The target, a single-stranded DNA-binding protein from the FCB group of bacteria, had the sequence: MSAAFSLRGGQSAERSLECPAAHSTHSLRSEDRMSELRMPAINQVALAGRLVQDPEFRITDNGTARLTSRIAVNRAYRDRNDEWQEETSFFNIVVWRQLAERLADRLEKGTPVFLSGRLRSYSWRDDDENSHYLVEIQARTLQVLERIPSGANGTAQADGEIEDEVETESEELELAA

The starting design, a 63-residue minibinder, had the sequence: QPPVTEKQFENLVKSFRAMMKSDGLSEEQQEEIVQRLRERYPSSTEQEMFDYFQDLLYEALNQ

The two are predicted to dock like this:
């Protein structure tokens, strides 16, 4: 992973922590606003993947629609021996309001989607003093991805490109698992 | 799964108040949500209480 994250001044907190001279040589002035970092409100996620369960849909007491599911996100990479490896991550997603209403009968287990949104966490304790921690992706956008029929492919002809794309489709079937 | 007990409810509400305060809800909003939760807890499981809390919290934050 490249260190491109280090190019963002406010997001280089790790470099600030690993540069003790910046902590030890700077004297704080009487201007409190100059001595305190005001953290930017950045919380964004964009993911593509497949749903691993049929969505749960309900309407709240006040008539607000809520839809939940879970997304599987695959990552392929080459390891040190130049061999392909795969990693799958699972995330809970929630959709609210009009987007939930529009999606209520369009999503099912296996549906390929692209979404964007933000993370929200919850933390609580029960009577056994066990702590619970949950993170959800609150989707602001969610698009159902559709396979383009082979005859509609802008560069594909019915003769040759379809057979090659069928092999590609076999790889997509593996991702659905 | 059995309904939450009074002790379980008290523990859940303590946690939920901390989250509501962190989200910037007013004392009045927090009291209203707690009262709605109180009306439901005698017949609700822990998961149902949490689901209902999520609904109420979302609606309060997006008024």

The site lay mainly on the target's strands. Binder helix 1 followed the stretch from Arg120 to Asp127, which includes the aromatic Tyr122 and Trp124. Helix 3 ran from these rings to target Arg58, Thr60, Asn62, Trp96 and Arg97, while helix 2 reached target Asp61. All structures and binding outcomes described here were computed, with no measurements behind them. Each design was made from the best so far, termed the incumbent.

## Design 1: Arg40Asp, Glu59Gln

Arg40Asp reversed a binder charge paired with target Asp61, and Glu59Gln neutralised a side chain hydrogen-bonded to target Thr60 and Asn62. The pair was predicted to weaken affinity greatly. No reliable complex emerged. Repulsion between binder Asp40 and target Asp61 was a plausible cause, though inseparable from the change at 59.

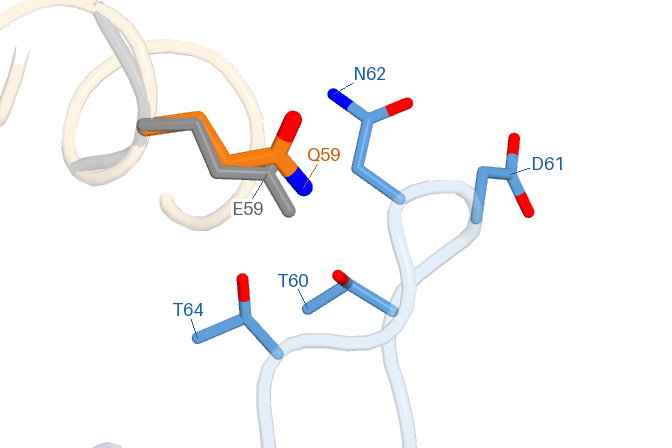
Glu59Gln near target Thr60, Asp61 and Asn62, with the old side chain gray, the new one orange and target residues blue. In every panel, a dashed line is a polar contact in that particular model; the text follows the consensus of the predictions, so the two can differ.

## Design 2: Leu57Met, Glu59Arg

Leu57Met altered a residue grazing target Arg120 and Tyr122, while Glu59Arg replaced the partner of target Thr60 and Asn62. Against the incumbent, this set underperformed by a wide computed margin. Its placement was uncertain, perhaps because arginine cannot accept hydrogen bonds as a carboxylate does.

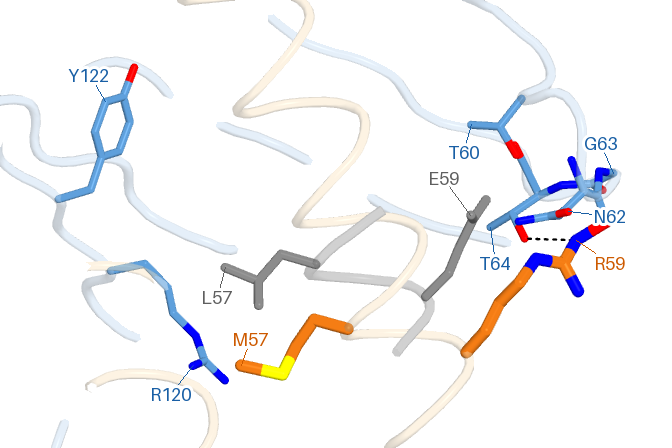
Glu59Arg and Leu57Met with target Thr60, Asn62, Arg120 and Tyr122.

## Design 3: Phe50Tyr, Gln54Met

Phe50Tyr added a hydroxyl to a ring lying against target Tyr122, Trp124 and Leu134. Gln54Met removed an amide hydrogen-bonded to target Arg66 and Glu136. The expectation from modelling was much weaker binding. No dependable contacts could be assigned, but either a hydroxyl in a nonpolar patch or the loss of polar bonds could have been costly.

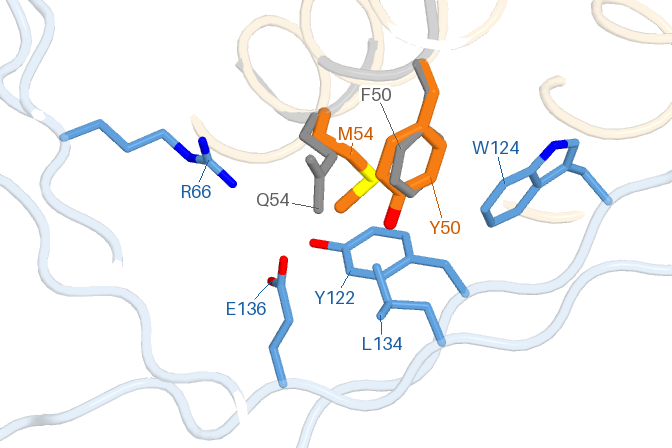
Gln54Met and Phe50Tyr with target Arg66, Tyr122, Trp124 and Glu136.

## Design 4: Ser15Pro, Phe50Tyr, Gln54Phe

Ser15Pro replaced a serine that touched target Trp124 and bonded to the Arg125 backbone; Phe50Tyr and Gln54Phe changed the same two neighbours of target Tyr122. Predicted affinity fell sharply. The binder found no convincing position. Proline may have distorted helix 1, although the other mutations were also suspect.

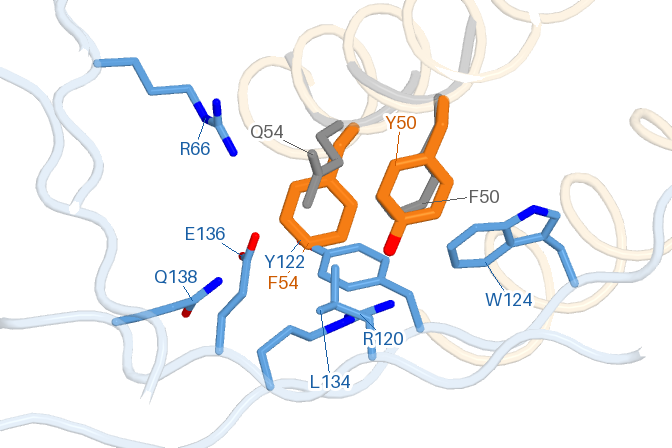
Gln54Phe and Phe50Tyr with target Arg66, Tyr122, Trp124 and Glu136.

## Design 5: Gln8Arg, Glu59Asn

Gln8Arg changed a marginal contact with target Asp127, and Glu59Asn shortened and neutralised the partner of target Thr60 and Asn62. The predictions put this set far behind the incumbent. No trustworthy arrangement resulted; asparagine may have lacked the reach or charge of glutamate.

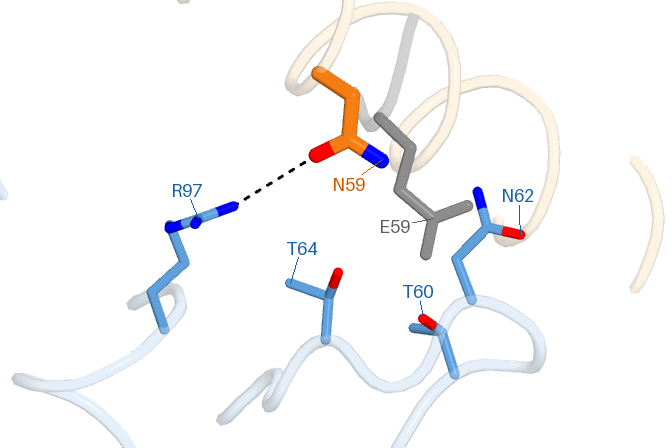
Glu59Asn with target Thr60, Asn62, Thr64 and Arg97.

## Design 6: Ser15Thr, Phe50Tyr

Ser15Thr and Phe50Tyr each enlarged a residue resting on target Trp124. Binding was expected to be much weaker, and the starting design remained the incumbent. The interface could not be defined. Tyr50 was common to three poor binders, suggesting an unwelcome hydroxyl, but it was never tested alone, and threonine is itself a poor helix former.

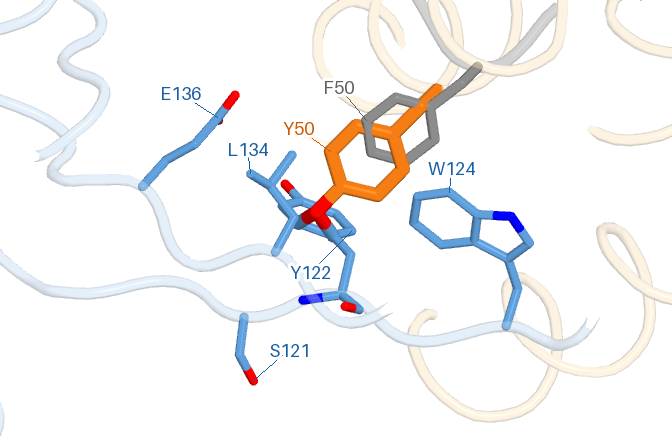
Phe50Tyr with target Tyr122, Trp124 and Leu134.

## Design 7: Gln8His, Tyr52His, Gln54Lys

Gln8His altered the faint contact with target Asp127, Tyr52His replaced a hydrogen-bond partner of target Asp61, and Gln54Lys replaced the amide bridging target Arg66 and Glu136. Together they improved predicted affinity, and all three were carried forward.

Binder His8 now lay against target Asp127 with a backbone hydrogen bond, while His52 made no lasting contact. Binder Lys54 retained the packing on target Tyr122 and formed a salt bridge with Glu136. These gains presumably outweighed the lysine's proximity to positively charged target Arg66.

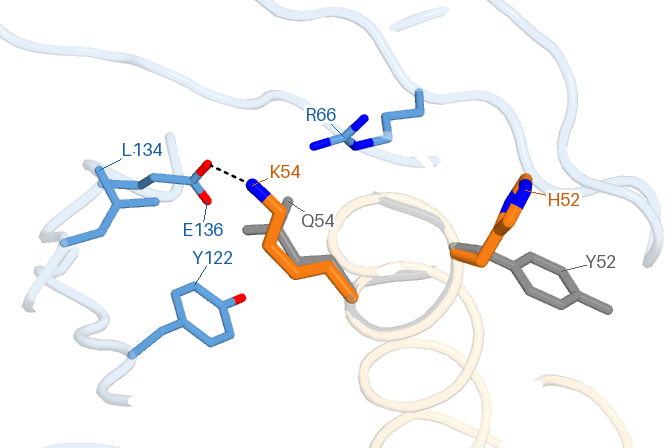
Gln54Lys and Tyr52His with target Arg66, Tyr122 and Glu136.

## Design 8: Tyr58Leu, Leu61Ala

Tyr58Leu removed a tyrosine that lay on target Trp96 and Arg97 and hydrogen-bonded to the latter. Leu61Ala trimmed a residue brushing target Arg120. This set greatly underperformed the incumbent in the predictions. It gave no reliable pose, most plausibly because leucine offers neither a flat ring nor a hydroxyl.

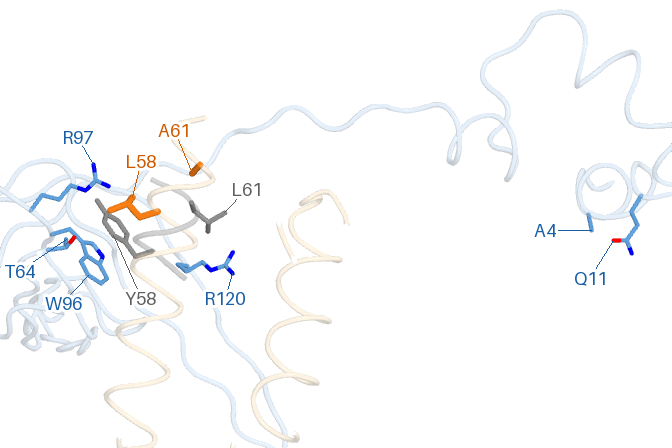
Tyr58Leu and Leu61Ala with target Trp96, Arg97 and Arg120.

## Design 9: Met19Pro, Glu59Leu, Asn62Asp

Met19Pro replaced a contact with target Tyr122 and Ser123, and Glu59Leu removed the carboxylate bonded to target Thr60, Asn62 and Thr64. Asn62Asp changed the binder's own Asn62, which shared a backbone hydrogen bond with target Arg97. Modelling suggested far weaker binding. The complex was poorly defined, with a proline within helix 1 and the lost polar bonds both likely liabilities.

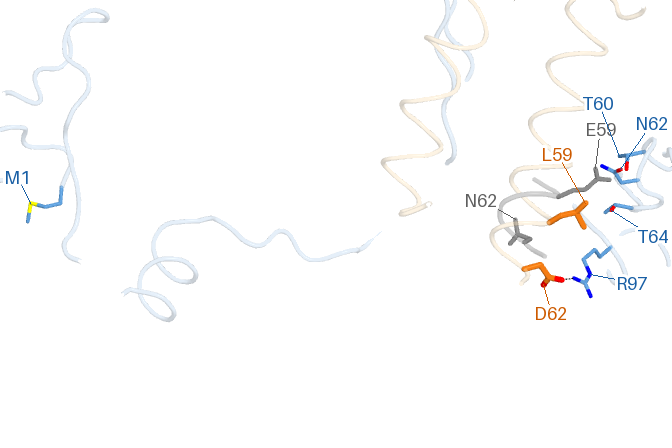
Binder Glu59Leu and Asn62Asp with target Thr60, Asn62, Thr64 and Arg97.

## Design 10: Leu56Lys, Tyr58Arg, Glu59Val

Leu56Lys changed a residue skimming target Asn62, Tyr58Arg replaced the ring on target Trp96 and Arg97, and Glu59Val removed the same carboxylate. A large loss of affinity was predicted. No credible placement was found. Arginine at 58 may have repelled target Arg97, and valine's side chain cannot hydrogen-bond.

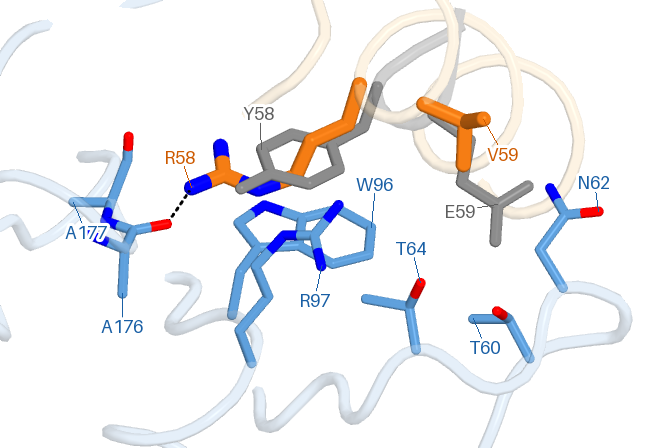
Tyr58Arg and Glu59Val with target Thr60, Asn62, Trp96 and Arg97.

## Design 11: Ser15Asp, Phe50Val

Ser15Asp introduced a charge where serine had met target Trp124 and the Arg125 backbone. Phe50Val shrank the residue lying on target Tyr122, Trp124 and Leu134. In the predictions this set outperformed the incumbent, and it was carried forward.

Binder Asp15 kept the serine's contacts and added a salt bridge to target Arg125, whereas Val50 touched only target Trp124. Elsewhere, binder Arg36 gained a hydrogen bond to target Asn62. The new charge pair was a likely benefit, though neither mutation was isolated; a ring at 50 was evidently dispensable in this setting.

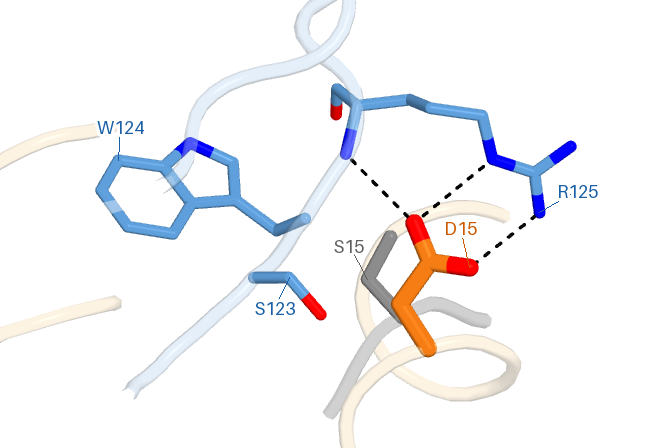
Ser15Asp with target Ser123, Trp124 and Arg125.

## Design 12: Lys14Glu, Glu31Asp

Lys14Glu and Glu31Asp changed helical residues without persistent target contacts. Binding was expected to remain about the same, and neither was kept. Binder Glu14 formed a salt bridge with target Arg125, while Asp31 stayed unengaged. A second acid may have added little to an arginine already paired with binder Asp15.

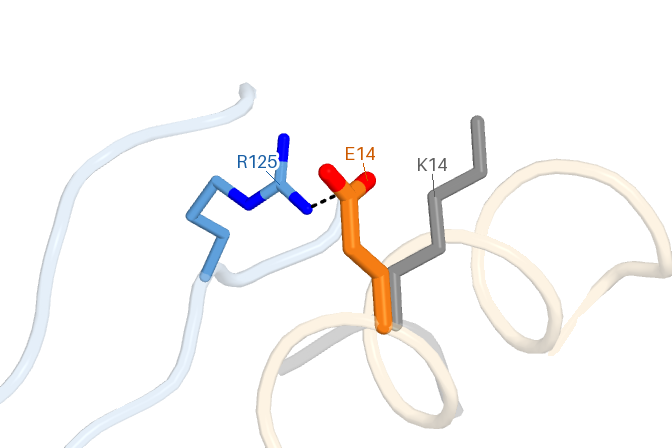
Lys14Glu with target Arg125.

## Design 13: Lys54Trp, Leu57Asp

Lys54Trp removed the salt-bridge partner of target Glu136, and Leu57Asp charged a residue bordering target Arg120 and Tyr122. Computed affinity dropped steeply. The binder adopted a different pose, with Trp54 against target residues including Arg118 and Gln138, and Asp57 paired with target Arg140. The shift suggested that the original site accommodated this pair poorly.

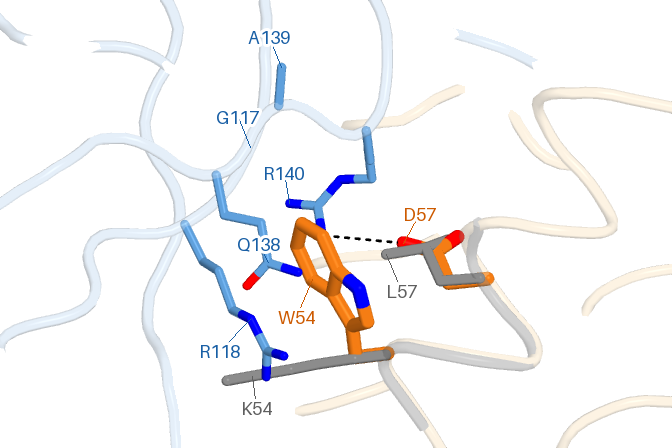
Lys54Trp and Leu57Asp with target Arg118, Gln138 and Arg140.

## Design 14: Leu12Tyr, Leu57Arg

Leu12Tyr enlarged a residue resting on target Trp124, and Leu57Arg replaced the leucine near target Arg120 and Tyr122. The set's predicted standing was far below the incumbent's. Yet binder Tyr12 gained hydrogen bonds to target Asp127, and Arg57 bonded to the backbone of target Ser121. Repulsion between the new arginine and target Arg120 may have offset these gains; the contacts otherwise left the result unexplained.

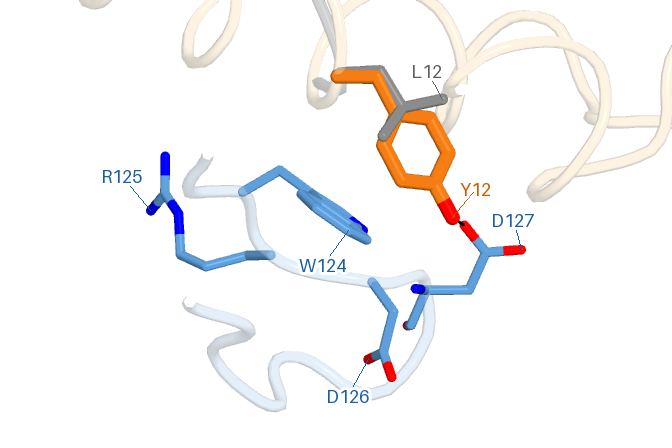
Leu12Tyr with target Trp124, Asp126 and Asp127.

## Design 15: Pro3Leu, Asn11Ile

Pro3Leu, in a loop, and Asn11Ile, in helix 1, replaced residues with no stable target contact in the incumbent. Modelling pointed to stronger binding, and both were retained.

Binder Leu3 remained off the interface, but Ile11 settled against target Arg125 and Glu129, and binder His8 gained a hydrogen bond to the Arg125 backbone. Isoleucine may have covered the nonpolar stems of these charged side chains and steadied helix 1, although a contribution from Leu3 could not be excluded.

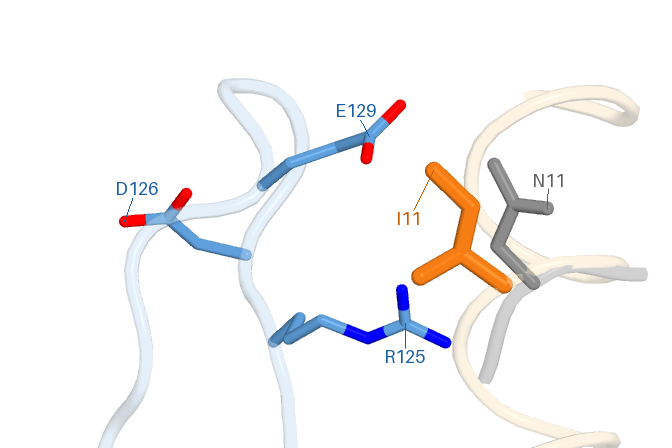
Asn11Ile with target Arg125, Asp126 and Glu129.

## Design 16: Gly24Asp, Leu25Val

Gly24Asp and Leu25Val altered loop residues that did not consistently touch the target. They left predicted affinity essentially as it was and were not adopted. Neither new residue engaged the target, which probably explained the tolerance.

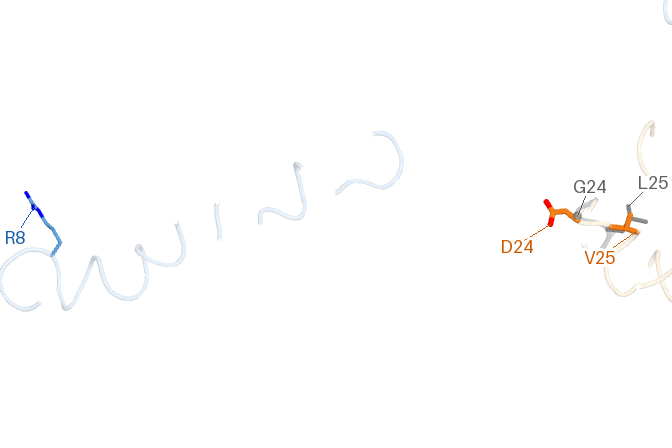
Gly24Asp and Leu25Val with target Arg8.

## Design 17: Asp15Tyr, Gly24Asn, Leu56Tyr

Asp15Tyr removed the acid paired with target Arg125, Gly24Asn changed the unengaged loop, and Leu56Tyr enlarged a residue just reaching target Asn62. Much weaker binding was expected. Binder Tyr15 hydrogen-bonded to target Arg125, and Tyr56 to target Asp61, but the salt bridge vanished, and binder His8, Ile11 and Glu46 each lost a contact. Neutral hydrogen bonds apparently could not replace that network.

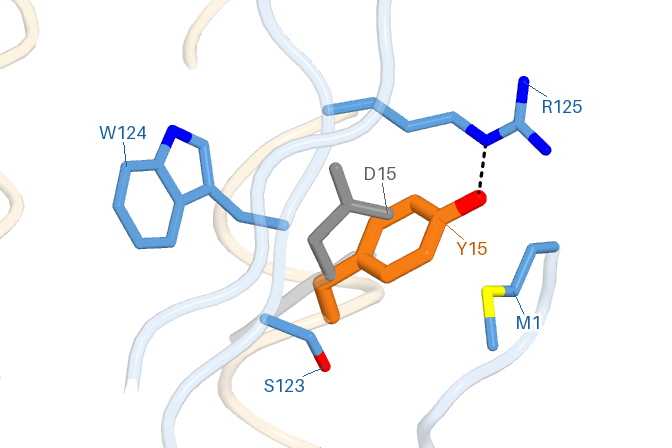
Asp15Tyr with target Ser123, Trp124 and Arg125.

## Design 18: Asp15Ser, Leu25Gln, Asp55Gln

Asp15Ser restored serine opposite target Arg125, Leu25Gln changed the same loop, and Asp55Gln neutralised an acid paired with target Arg58 and Arg66. This set was computed to underperform the incumbent substantially. Binder Ser15 kept the bond to the target backbone, and Gln55 still lay on target Thr60 and Trp96, but both positions lost their salt bridges. Charge therefore seemed important, though the cost could not be apportioned.

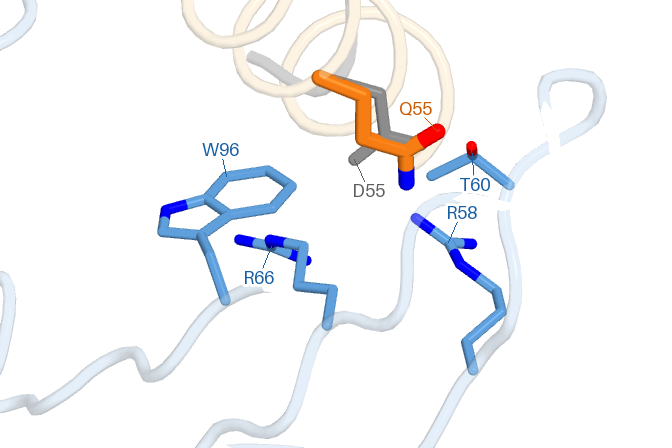
Asp55Gln with target Arg58, Thr60, Arg66 and Trp96.

## The final design and the target's preferences

Design 15 was the best overall and was predicted to bind far better than the start. It carried Pro3Leu, Gln8His, Asn11Ile, Ser15Asp, Phe50Val, Tyr52His and Gln54Lys, giving the sequence: QPLVTEKHFEILVKDFRAMMKSDGLSEEQQEEIVQRLRERYPSSTEQEMVDHFKDLLYEALNQ

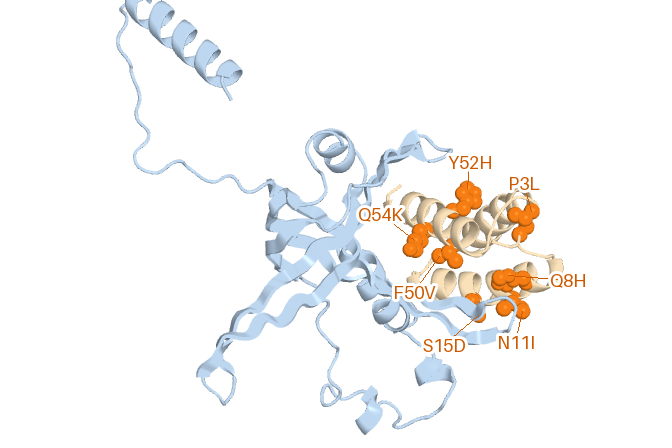
The final complex, with the target pale blue, the binder pale orange and side chains differing from the start as orange spheres.

The predictions favored a binder that surrounded the target's aromatic residues and matched the nearby charges. Nonpolar Leu12 and Val50 covered target Trp124, to which binder Glu46 hydrogen-bonded; Met19 covered target Tyr122; and Tyr58 supplied a ring against target Trp96 and Arg97. Acids at binder positions 15, 23 and 55 met target Arg125, Arg120 and the Arg58–Arg66 pair, respectively, while basic Arg40 and Lys54 met target Asp61 and Glu136. Histidine at 8 and isoleucine at 11 extended the contact along helix 1, and glutamate at 59 suited the polar cluster of target Thr60, Asn62 and Thr64.

Because mutations always came in groups, the features to avoid remained inferences. The predictions disfavored every design that replaced binder Glu59 or Tyr58, put tyrosine at 50, placed a hydrophobic residue at 54 or a charge at 57, introduced proline into helix 1, or gave up a salt bridge at 15, 40 or 55. They favored adding complementary contacts while keeping these polar anchors intact.